# Reading a Helical Groove: A Minibinder on a MarR-Family Regulator

## The starting pose

The target is a MarR family transcriptional regulator from Oceanispirochaeta, possibly one domain of it. MarR-family proteins are DNA-binding regulators.

Target sequence: MQHYLIPHYFYRFHYLLMRDFKPACAEEYKLNRTQGKTLMVLRCKGSRTMSELVCDLNIEKGSMTTVVDHLISRKLALRKRDQKDRRRVIIDLTASGRALAEALVNEKNNHILKKLDQLGEERKESVNDFLTILRESIDIWETHSES

The binder is a 70-residue minibinder with an N-terminal loop followed by two helices.

Starting design: SWAFFFYSDSYLEIKKAILQSLEELKEAAERAKREGAPDAEEIRAFYRKSRREIYRDLKEYDEAYREDQQ

This is the structural model for those sequences.
Amino acid sequence: MQHYLIPHYFYRFHYLLMRDFKPACAEEYKLNRTQGKTLMVLRCKGSRTMSELVCDLNIEKGSMTTVVDHLISRKLALRKRDQKDRRRVIIDLTASGRALAEALVNEKNNHILKKLDQLGEERKESVNDFLTILRESIDIWETHSES
Amino acid sequence: SWAFFFYSDSYLEIKKAILQSLEELKEAAERAKREGAPDAEEIRAFYRKSRREIYRDLKEYDEAYREDQQ
């Protein structure tokens, strides 16, 4: 019967894993979660238009503009014209913005490792084995989806 | 709170999937009772326990989601 609860188990696991995540670098810069997520998206995907960021973050355009303006005011992001299409305005990270996004990633990963350590070495090894099975399952299903 | 850092964009869809899965478990419990399955009461007890846990957890998620949208 547990297979009926797969959506809940995965969501509850992630929620509890991250519920107490409080990155020190975000507190230092007084960043909220949406501002931090925007930095991470720009680090991961590179420069983006406002329309692309609205889609990436799935928030209202006015709210996205407020977030971007705040990051620019803090010198973490900038607006520039796309070199391929100079009518196109893109948002990109400054060097400081990239450094902060990298610090957020590092704190996130260290937090996850600390949470897994709370399970003890035997359960931690079992989680690693499970992650391997997940990766293998994804590979199998993607191969079948293409055939 | 950073609890929803990676998945806040999908919460409403994930909530629908969680509730749909609980409905499927309810239907499985009702079917086991109708068919006189020897484990029917165990399945029904699992459904009731799962329902209580999920509704409790959804209240927590809904509140965190509202706060995230401010």
């Amino acid at each position: 019967m547990q297979h009926y609860l797969i959506p809940h188990y995965f969501y509850r696991f992630h929620y509890l894993l991250m519920r107490d995540f409080k990155p020190a670098c975000a507190e230092e810069y007084k960043l909220n979660r949406t501002q931090g997520k925007t930095l991470m998206v720009l680090r991961c995907k590179g420069s983006r238009t406002m329309s692309e960021l609205v889609c990436d973050l799935n928030i209202e355009k006015g709210s996205m503009t407020t977030v971007v303006d705040h990051l620019i005011s803090r010198k973490l992001a900038l607006r520039k014209r796309d070199q391929k299409d100079r009518r196109r305005v893109i948002i990109d990270l400054t060097a400081s913005g990239r450094a902060l996004a990298e610090a957020l990633v590092n704190e996130k990963n260290n937090h996850i490792l600390k949470k897994l350590d709370q399970l003890g070495e035997e359960r931690k090894e079992s989680v690693n084995d499970f992650l391997t099975i997940l990766r293998e399952s994804i590979d199998i299903w993607e191969t079948h989806s293409e055939s | 709170s950073w609890a929803f850092f990676f998945y806040s964009d999908s919460y409403l869809e994930i909530k629908k999937a969680i509730l749909q899965s609980l409905e499927e478990l309810k239907e499985a419990a009702e079917r086991a009772k109708r068919e006189g399955a020897p484990d029917a009461e165990e399945i029904r007890a699992f459904y009731r326990k799962s329902r209580r846990e999920i509704y409790r957890d959804l209240k927590e998620y809904d509140e965190a989601y509202r706060e995230d949208q401010q």

Every structure here, and every verdict on a mutant, comes from computation; nobody has measured binding.

In the starting model, the binder's loop places Trp2 among target residues Phe21, Pro23, Ala26, Asn32, Arg33, Gly36 and Leu104. Helix 1 runs past target Tyr11, Pro7 and Tyr4. Helix 2 sets Phe46 on target Met1, Gln2 and Leu5, while its Asp57 and Glu60 form salt bridges with target Arg12, and Glu60 also with Arg19. The site thus mixes aromatic and greasy patches with many positive charges.

Each mutant below changes the current lead. If it is predicted to improve, its swaps are carried forward; if not, they are dropped.

## Across the loop and both helices

What happens with A3N, F6W, L25Q and F46Y together? Binder Ala3 packs on target Tyr15 and Arg19, Phe6 grazes His14, Met18 and Lys108, Leu25 rests on Tyr4, and Phe46 covers Met1, Gln2 and Leu5.

Prediction: The mutant is computed to be strongly unfavorable, and the current lead stays. The model finds no reliable placement, so new contacts cannot be read. Gln25 may contribute, since it offers a polar group where a greasy one met Tyr4, but four swaps share the result.

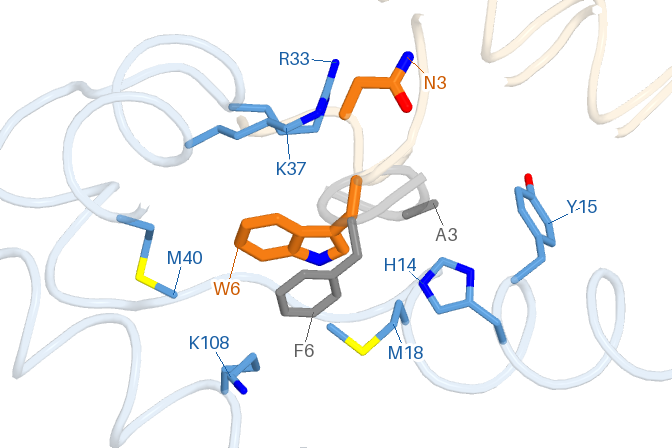
Close-up of F6W and A3N, old side chains gray, new ones orange, and target His14, Tyr15, Met18, Arg33, Lys37, Met40 and Lys108 blue. Throughout, dashed lines are the polar contacts of just the one model drawn; the description keeps to bonds found in a majority of the models.

How does the current lead respond to D9E, Y11Q, F46L and E60M? Binder Asp9 forms a salt bridge with target Lys37, and binder Tyr11 packs on target Tyr11. Phe46 covers Met1, Gln2 and Leu5. Glu60 pairs with Arg12 and Arg19 and hydrogen-bonds to Tyr15.

Prediction: A large predicted loss; the swaps are dropped. The binding pose is too uncertain to interpret. One plausible factor is Met60, which has no charge to offer the two arginines.

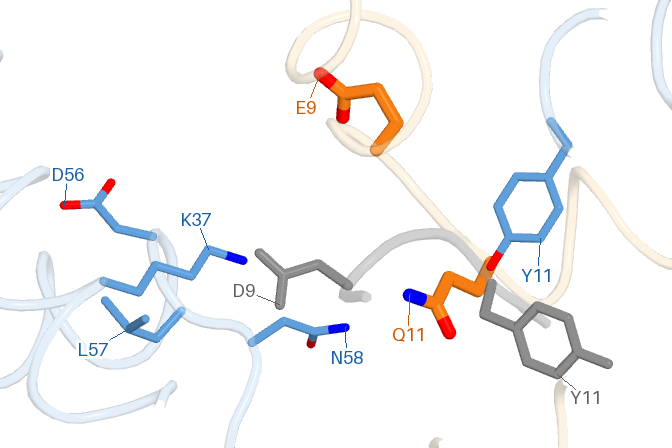
Close-up of D9E and Y11Q with target Tyr11, Lys37, Asp56, Leu57 and Asn58.

Would D57P with E60D help? On helix 2, Asp57 forms a salt bridge with target Arg12 and a hydrogen bond to His8. Glu60 reaches Arg12, Arg19 and Tyr15.

Prediction: The modelled interface deteriorates severely, leaving the current lead in place. No dependable contacts emerge for either new residue. Proline inside a helix tends to disrupt it, and here it also removes a negative charge, so Pro57 is a likely but unproven contributor.

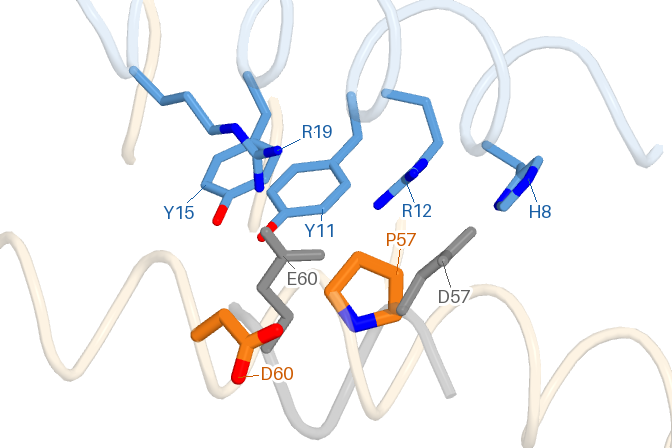
Close-up of D57P and E60D with target His8, Tyr11, Arg12, Tyr15 and Arg19.

What do L25M, A28W, I54Y and Y61Q do? Leu25 and Ala28 both pack on target Tyr4, Ile54 on His8, and Tyr61 on Tyr11, Arg12 and Tyr15.

Prediction: The predicted effect is strongly negative, and none of the four is kept. The model cannot settle how this mutant sits. Trp28 is much bulkier than alanine and may crowd Tyr4, though the other swaps could matter as much.

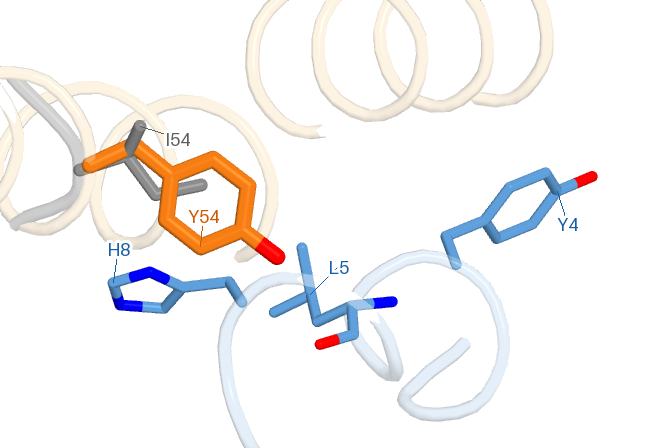
Close-up of I54Y with target Tyr4, Leu5 and His8.

Can the interface accept F5L, Y7K, Y11Q and E24Y? Phe5 packs on target Lys37 and Met40, and Tyr7 on His14. Binder Tyr11 meets target Tyr11, and Glu24 lies on Tyr4.

Prediction: This combination is expected to reduce affinity greatly; the current lead is unchanged. Again the pose is unresolved. Gln11 gives up an aromatic ring facing another ring, which may be part of the cost.

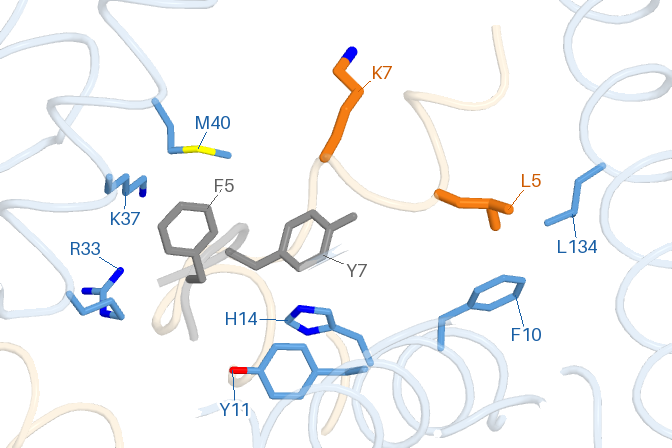
Close-up of F5L and Y7K with target Phe10, Tyr11, His14, Arg33, Lys37, Met40 and Leu134.

## The Met1 end and the Tyr15 face

What follows from L12P and I43W? Leu12, near the start of helix 1, has no steady target contact. Ile43, on helix 2, packs on target Met1.

Prediction: The mutant is computed to be favorable, a plain gain, and becomes the current lead. Trp43 touches both Met1 and Tyr4, while Pro12 still touches nothing steadily. Ser21 loses its hydrogen bond to the backbone of Tyr4. The larger aromatic surface of Trp43 may help, but the effect of Pro12 is not separated from it.

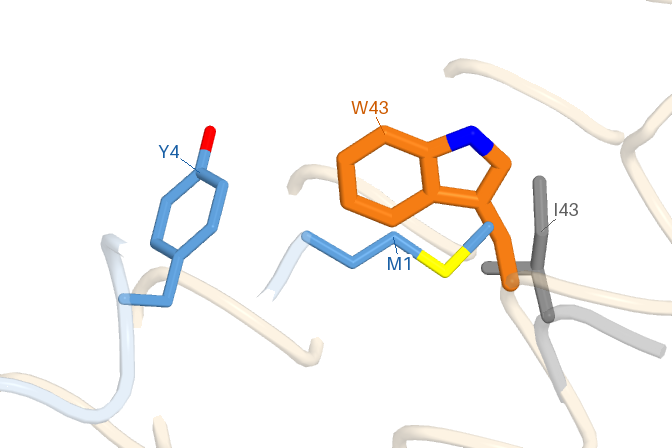
Close-up of I43W with target Met1 and Tyr4.

Now try S1T, E24S, F46Y and E60D. Ser1 only skims target Arg19 and Arg33, Glu24 packs on Tyr4, and Phe46 covers Met1, Gln2 and Leu5. Glu60 holds Arg12, Arg19 and Tyr15. Is this a better set?

Prediction: The modelled interface deteriorates, so the lead keeps its old residues. Tyr46 retains its packing and adds a hydrogen bond to Tyr9, and Ser24 stays on Tyr4. Asp60, however, keeps only its packing on Tyr15. Its shorter side chain may explain the lost salt bridges.

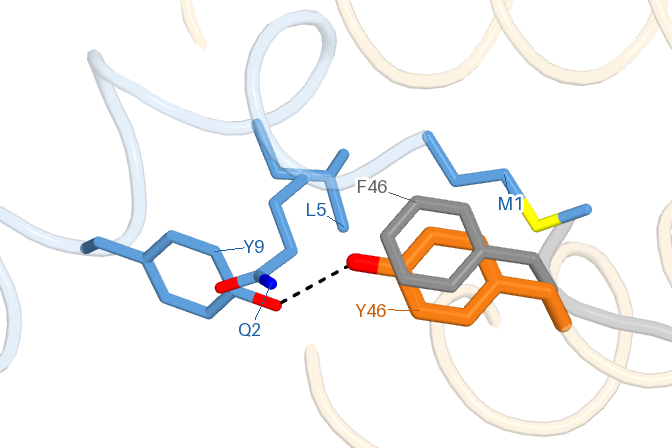
Close-up of F46Y with target Met1, Gln2, Leu5 and Tyr9.

How do W2L, Y11R, I54L and E60Q fare? Trp2 fills the broad patch from target Phe21 to Leu104. Binder Tyr11 packs on target Tyr11, Ile54 on His8, and Glu60 bridges to Arg12 and Arg19.

Prediction: A large predicted loss, with nothing carried forward. There is no trustworthy pose to compare. Leucine is much smaller than tryptophan and may leave that patch poorly covered, although this mutant cannot isolate the effect.

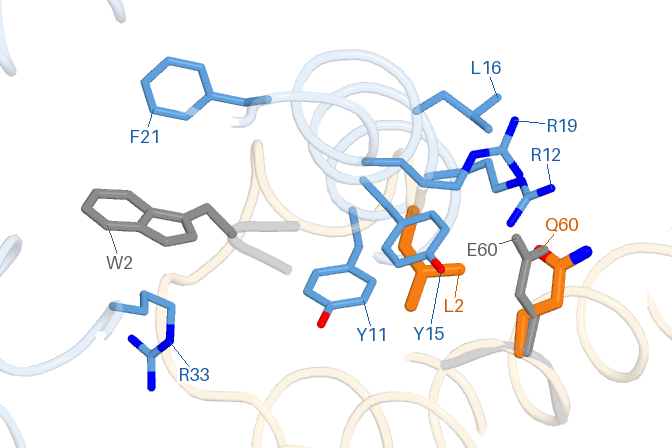
Close-up of W2L and E60Q with target Tyr11, Arg12, Tyr15, Leu16, Arg19, Phe21 and Arg33.

Does F6Y with E60D improve matters? Phe6 packs on target His14 and Met18, and its backbone hydrogen-bonds to His14. Glu60 has its usual partners, Arg12, Arg19 and Tyr15.

Prediction: The predicted effect is negative, and the current lead holds. Tyr6 gains a hydrogen bond to Lys108 but loses Met18. Asp60 keeps Arg12 but loses Arg19 and the hydrogen bond to Tyr15. The shorter acid again looks like a poorer fit, though F6Y may share the blame.

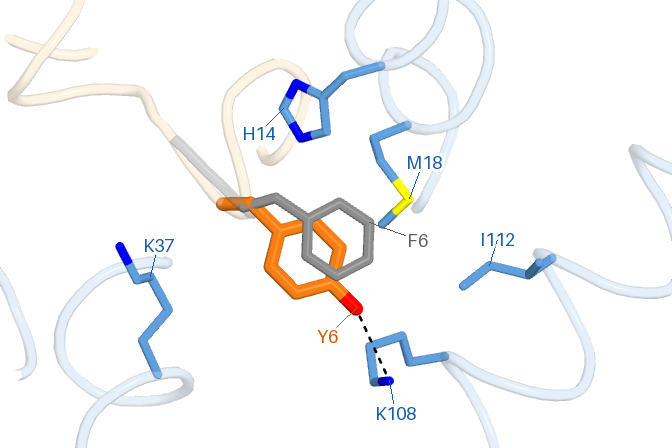
Close-up of F6Y with target His14, Met18, Lys37, Lys108 and Ile112.

What if F46M and Y61I replace two aromatics on helix 2? Phe46 packs on target Met1, Gln2 and Leu5; Tyr61 packs on Tyr11, Arg12 and Tyr15.

Prediction: The pair is computed to be unfavorable and is set aside. Met46 keeps only Met1, while Ile61 keeps both tyrosines but not Arg12. Losing phenylalanine's flat ring may weaken the cover over Gln2 and Leu5.

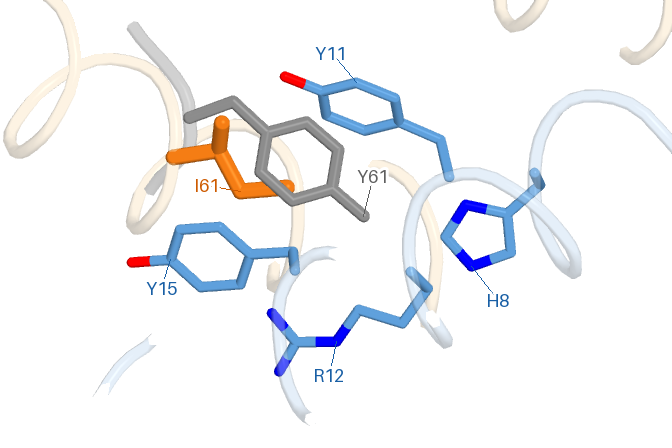
Close-up of Y61I with target His8, Tyr11, Arg12 and Tyr15.

## The basic patch around Arg33 and Lys37

What do Y7L, S8D, A17M and Y61G do together? Tyr7 packs on target Tyr11 and His14, and Ser8 hydrogen-bonds to Arg33. Ala17 has no steady contact, and Tyr61 packs on Tyr11, Arg12 and Tyr15.

Prediction: The modelled interface improves plainly, and all four swaps enter the current lead. Asp8 forms salt bridges with Arg33 and Lys37. Leu7 keeps both old partners, Met17 brushes Pro7, and Gly61 merely grazes Tyr11. Ser1 now hydrogen-bonds to the backbone of Arg19 and packs on Lys22, and Trp2 pairs backbone to backbone with Phe21. Asp8's negative charge suits this basic patch, but the gain belongs to the set.

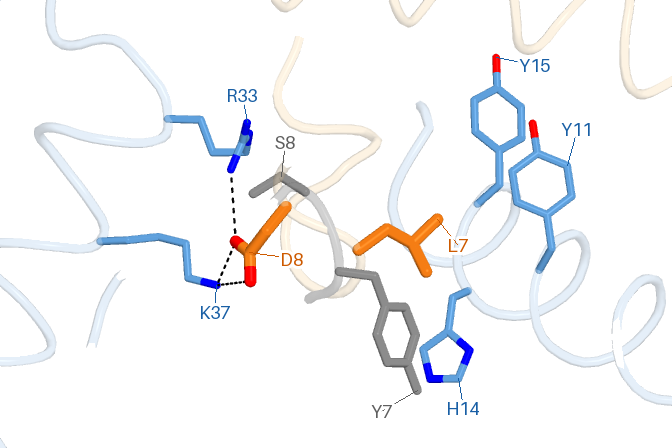
Close-up of Y7L and S8D with target Tyr11, His14, Tyr15, Arg33 and Lys37.

Could F5R and I54L add to that? Phe5 packs on target Met18, Lys37, Met40 and Lys108, and its backbone hydrogen-bonds to Lys37. Ile54 packs on His8.

Prediction: The mutant is expected to reduce affinity, so Phe5 and Ile54 remain. Arg5 hardly meets Lys37, and Leu54 hardly meets His8. Asp9 gains a salt bridge with Lys37, but the new Ser1 and Trp2 hydrogen bonds vanish. A positive side chain between two lysines is a likely source of repulsion.

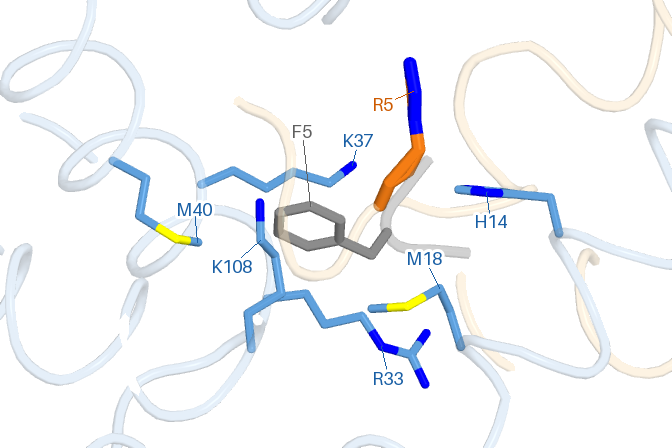
Close-up of F5R with target His14, Met18, Arg33, Lys37, Met40 and Lys108.

How do S1Q, F4K, E24D and D57E behave? Ser1 bonds to the backbone of target Arg19 and packs on Lys22. Phe4 packs on Tyr15 and Arg33, Glu24 on Tyr4, and Asp57 engages His8 and Arg12.

Prediction: A large predicted loss; the lead is untouched. Gln1 and Lys4 have no steady contact, and Trp2 loses Phe21. Asp24 still packs on Tyr4, and Glu57 keeps both its salt bridge and hydrogen bond. Lys4 would bring positive charge towards Arg33, a probable handicap.

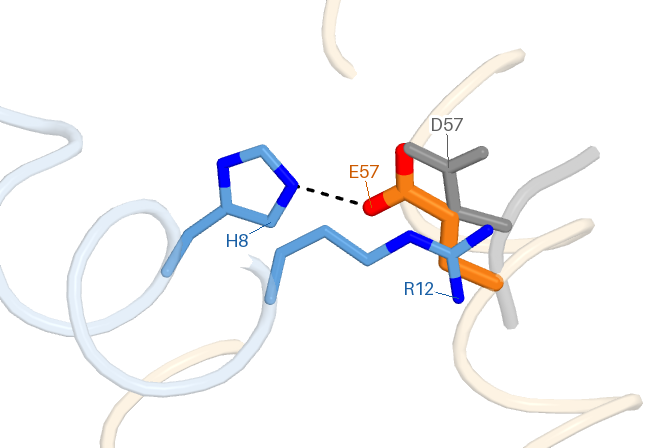
Close-up of D57E with target His8 and Arg12.

What is the result of D8S and E24R? Asp8 forms salt bridges with target Arg33 and Lys37, and Glu24 packs on Tyr4.

Prediction: The predicted effect is negative, and Asp8 and Glu24 stay. Ser8 only skims Lys37, while Arg24 still packs on Tyr4. Phe6 regains its backbone hydrogen bond to His14, but Phe5 loses its own to Lys37. Uncharged serine cannot replace the salt bridges, which fits the loss without proving its cause.

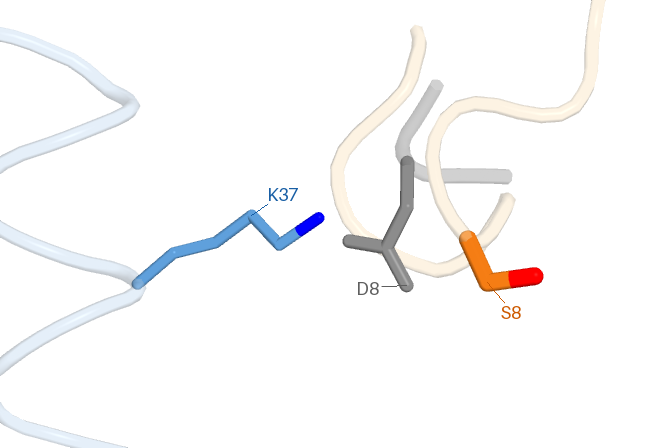
Close-up of D8S with target Lys37.

## Helix 2 and the loop revisited

Are I54P and A64K tolerated? Ile54 packs on target His8, and Ala64 on Tyr15.

Prediction: The pair is computed to be strongly unfavorable and is discarded. Both new residues keep their partners, so direct contacts do not explain the size of the loss. Ser1 and Trp2 do lose their hydrogen bonds. Proline within helix 2 may disturb the helix itself.

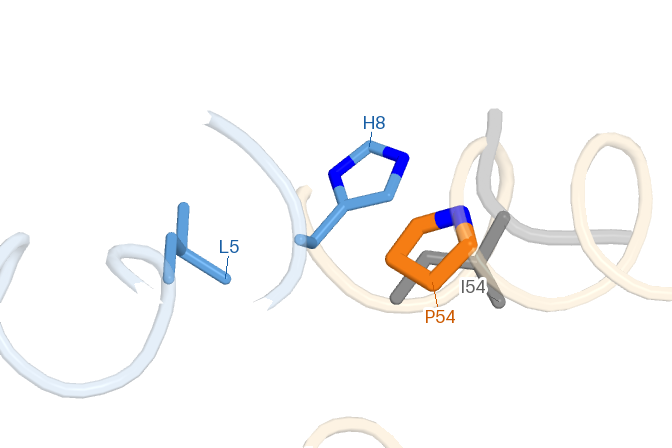
Close-up of I54P with target Leu5 and His8.

What of F4R and F46I? Phe4 packs on target Tyr15 and Arg33; Phe46 packs on Met1, Gln2 and Leu5.

Prediction: The modelled interface deteriorates, and both phenylalanines are retained. Arg4 barely meets Arg33, and Ile46 holds only Met1. Like charges at Arg4 and Arg33 offer one likely reason; the reduced cover by Ile46 may be another.

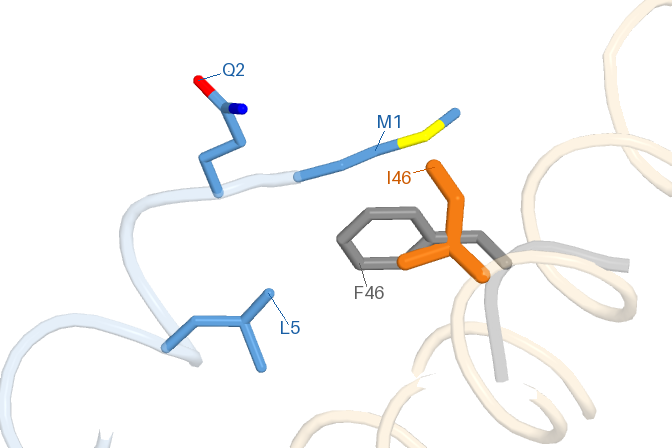
Close-up of F46I with target Met1, Gln2 and Leu5.

What changes with L7Y, S21Q, K33A and D68A? Leu7 packs on target Tyr11 and His14, Ser21 on Pro7, and Lys33 on nothing steady. Asp68 forms a salt bridge with Arg33.

Prediction: A plain predicted loss, so the current lead survives. Tyr7 keeps His14 but not Tyr11, Gln21 stays on Pro7, and Ala33 remains without contact. Ala68 only brushes Arg33, and its missing negative charge may matter.

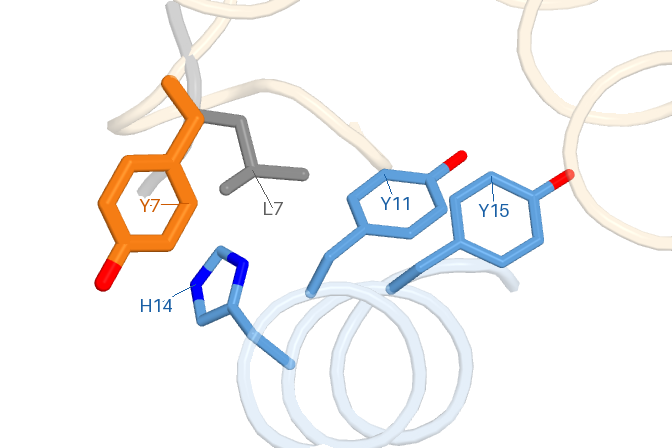
Close-up of L7Y with target Tyr11, His14 and Tyr15.

Finally for this region, how do A3V, D8T, Y11R and F46R perform? Ala3 packs on target Tyr15 and Arg19, and Asp8 bridges to Arg33 and Lys37. Binder Tyr11 meets target Tyr11, and Phe46 covers Met1, Gln2 and Leu5.

Prediction: The mutant is expected to reduce affinity greatly, and its swaps are rejected. No contact can be assigned with confidence. Thr8 lacks the charge that Asp8 offers the basic patch, one possible factor among four.

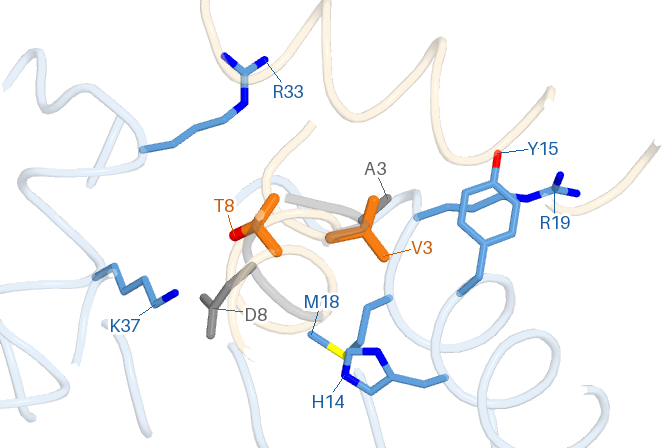
Close-up of A3V and D8T with target His14, Tyr15, Met18, Arg19, Arg33 and Lys37.

## What this target wants from a binder

The overall best is the lead carrying Y7L, S8D, L12P, A17M, I43W and Y61G, predicted to be far better than the start.

Final design: SWAFFFLDDSYPEIKKMILQSLEELKEAAERAKREGAPDAEEWRAFYRKSRREIYRDLKEGDEAYREDQQ

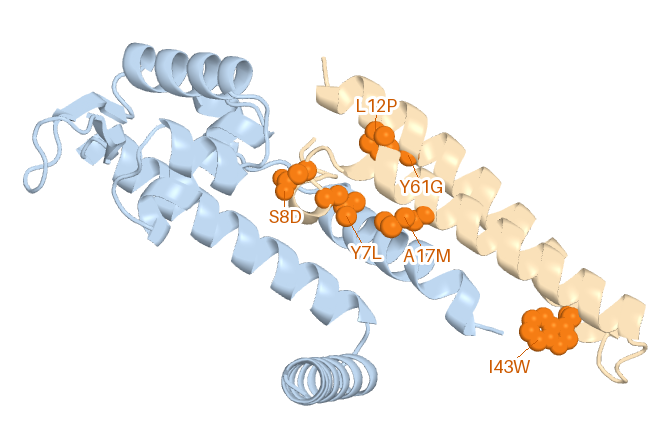
The whole final complex, target pale blue and binder pale orange, with side chains that differ from the start as orange spheres.

The predictions favor a loop that is aromatic at Trp2, Phe4 and Phe5 and acidic at position 8. Trp2 covers the Phe21 to Leu104 patch, and Phe5 sits among Met18, Met40 and two lysines. Mutants with lysine or arginine at position 4, or arginine at 5, all lose. Asp8 appears in a winning set, and both mutants that neutralize it lose.

On the helices, an aromatic residue at 11 seems to suit target Tyr11, as every mutant with glutamine or arginine there fails badly. Trp43 and Phe46 suit the Met1 end; no replacement tried at 46 yields a gain. Glu60 looks better matched to Arg12 and Arg19 than aspartate, glutamine or methionine. At 57, either acid can reach Arg12. Position 61 appears more forgiving, since glycine sits in a winning set.

The predictions advise against added positive charge near Arg33 and Lys37, and against proline in the middle of helix 2, though Pro12 near the start of helix 1 is accepted. Because every mutant combines swaps, these are well-supported suspicions rather than isolated effects.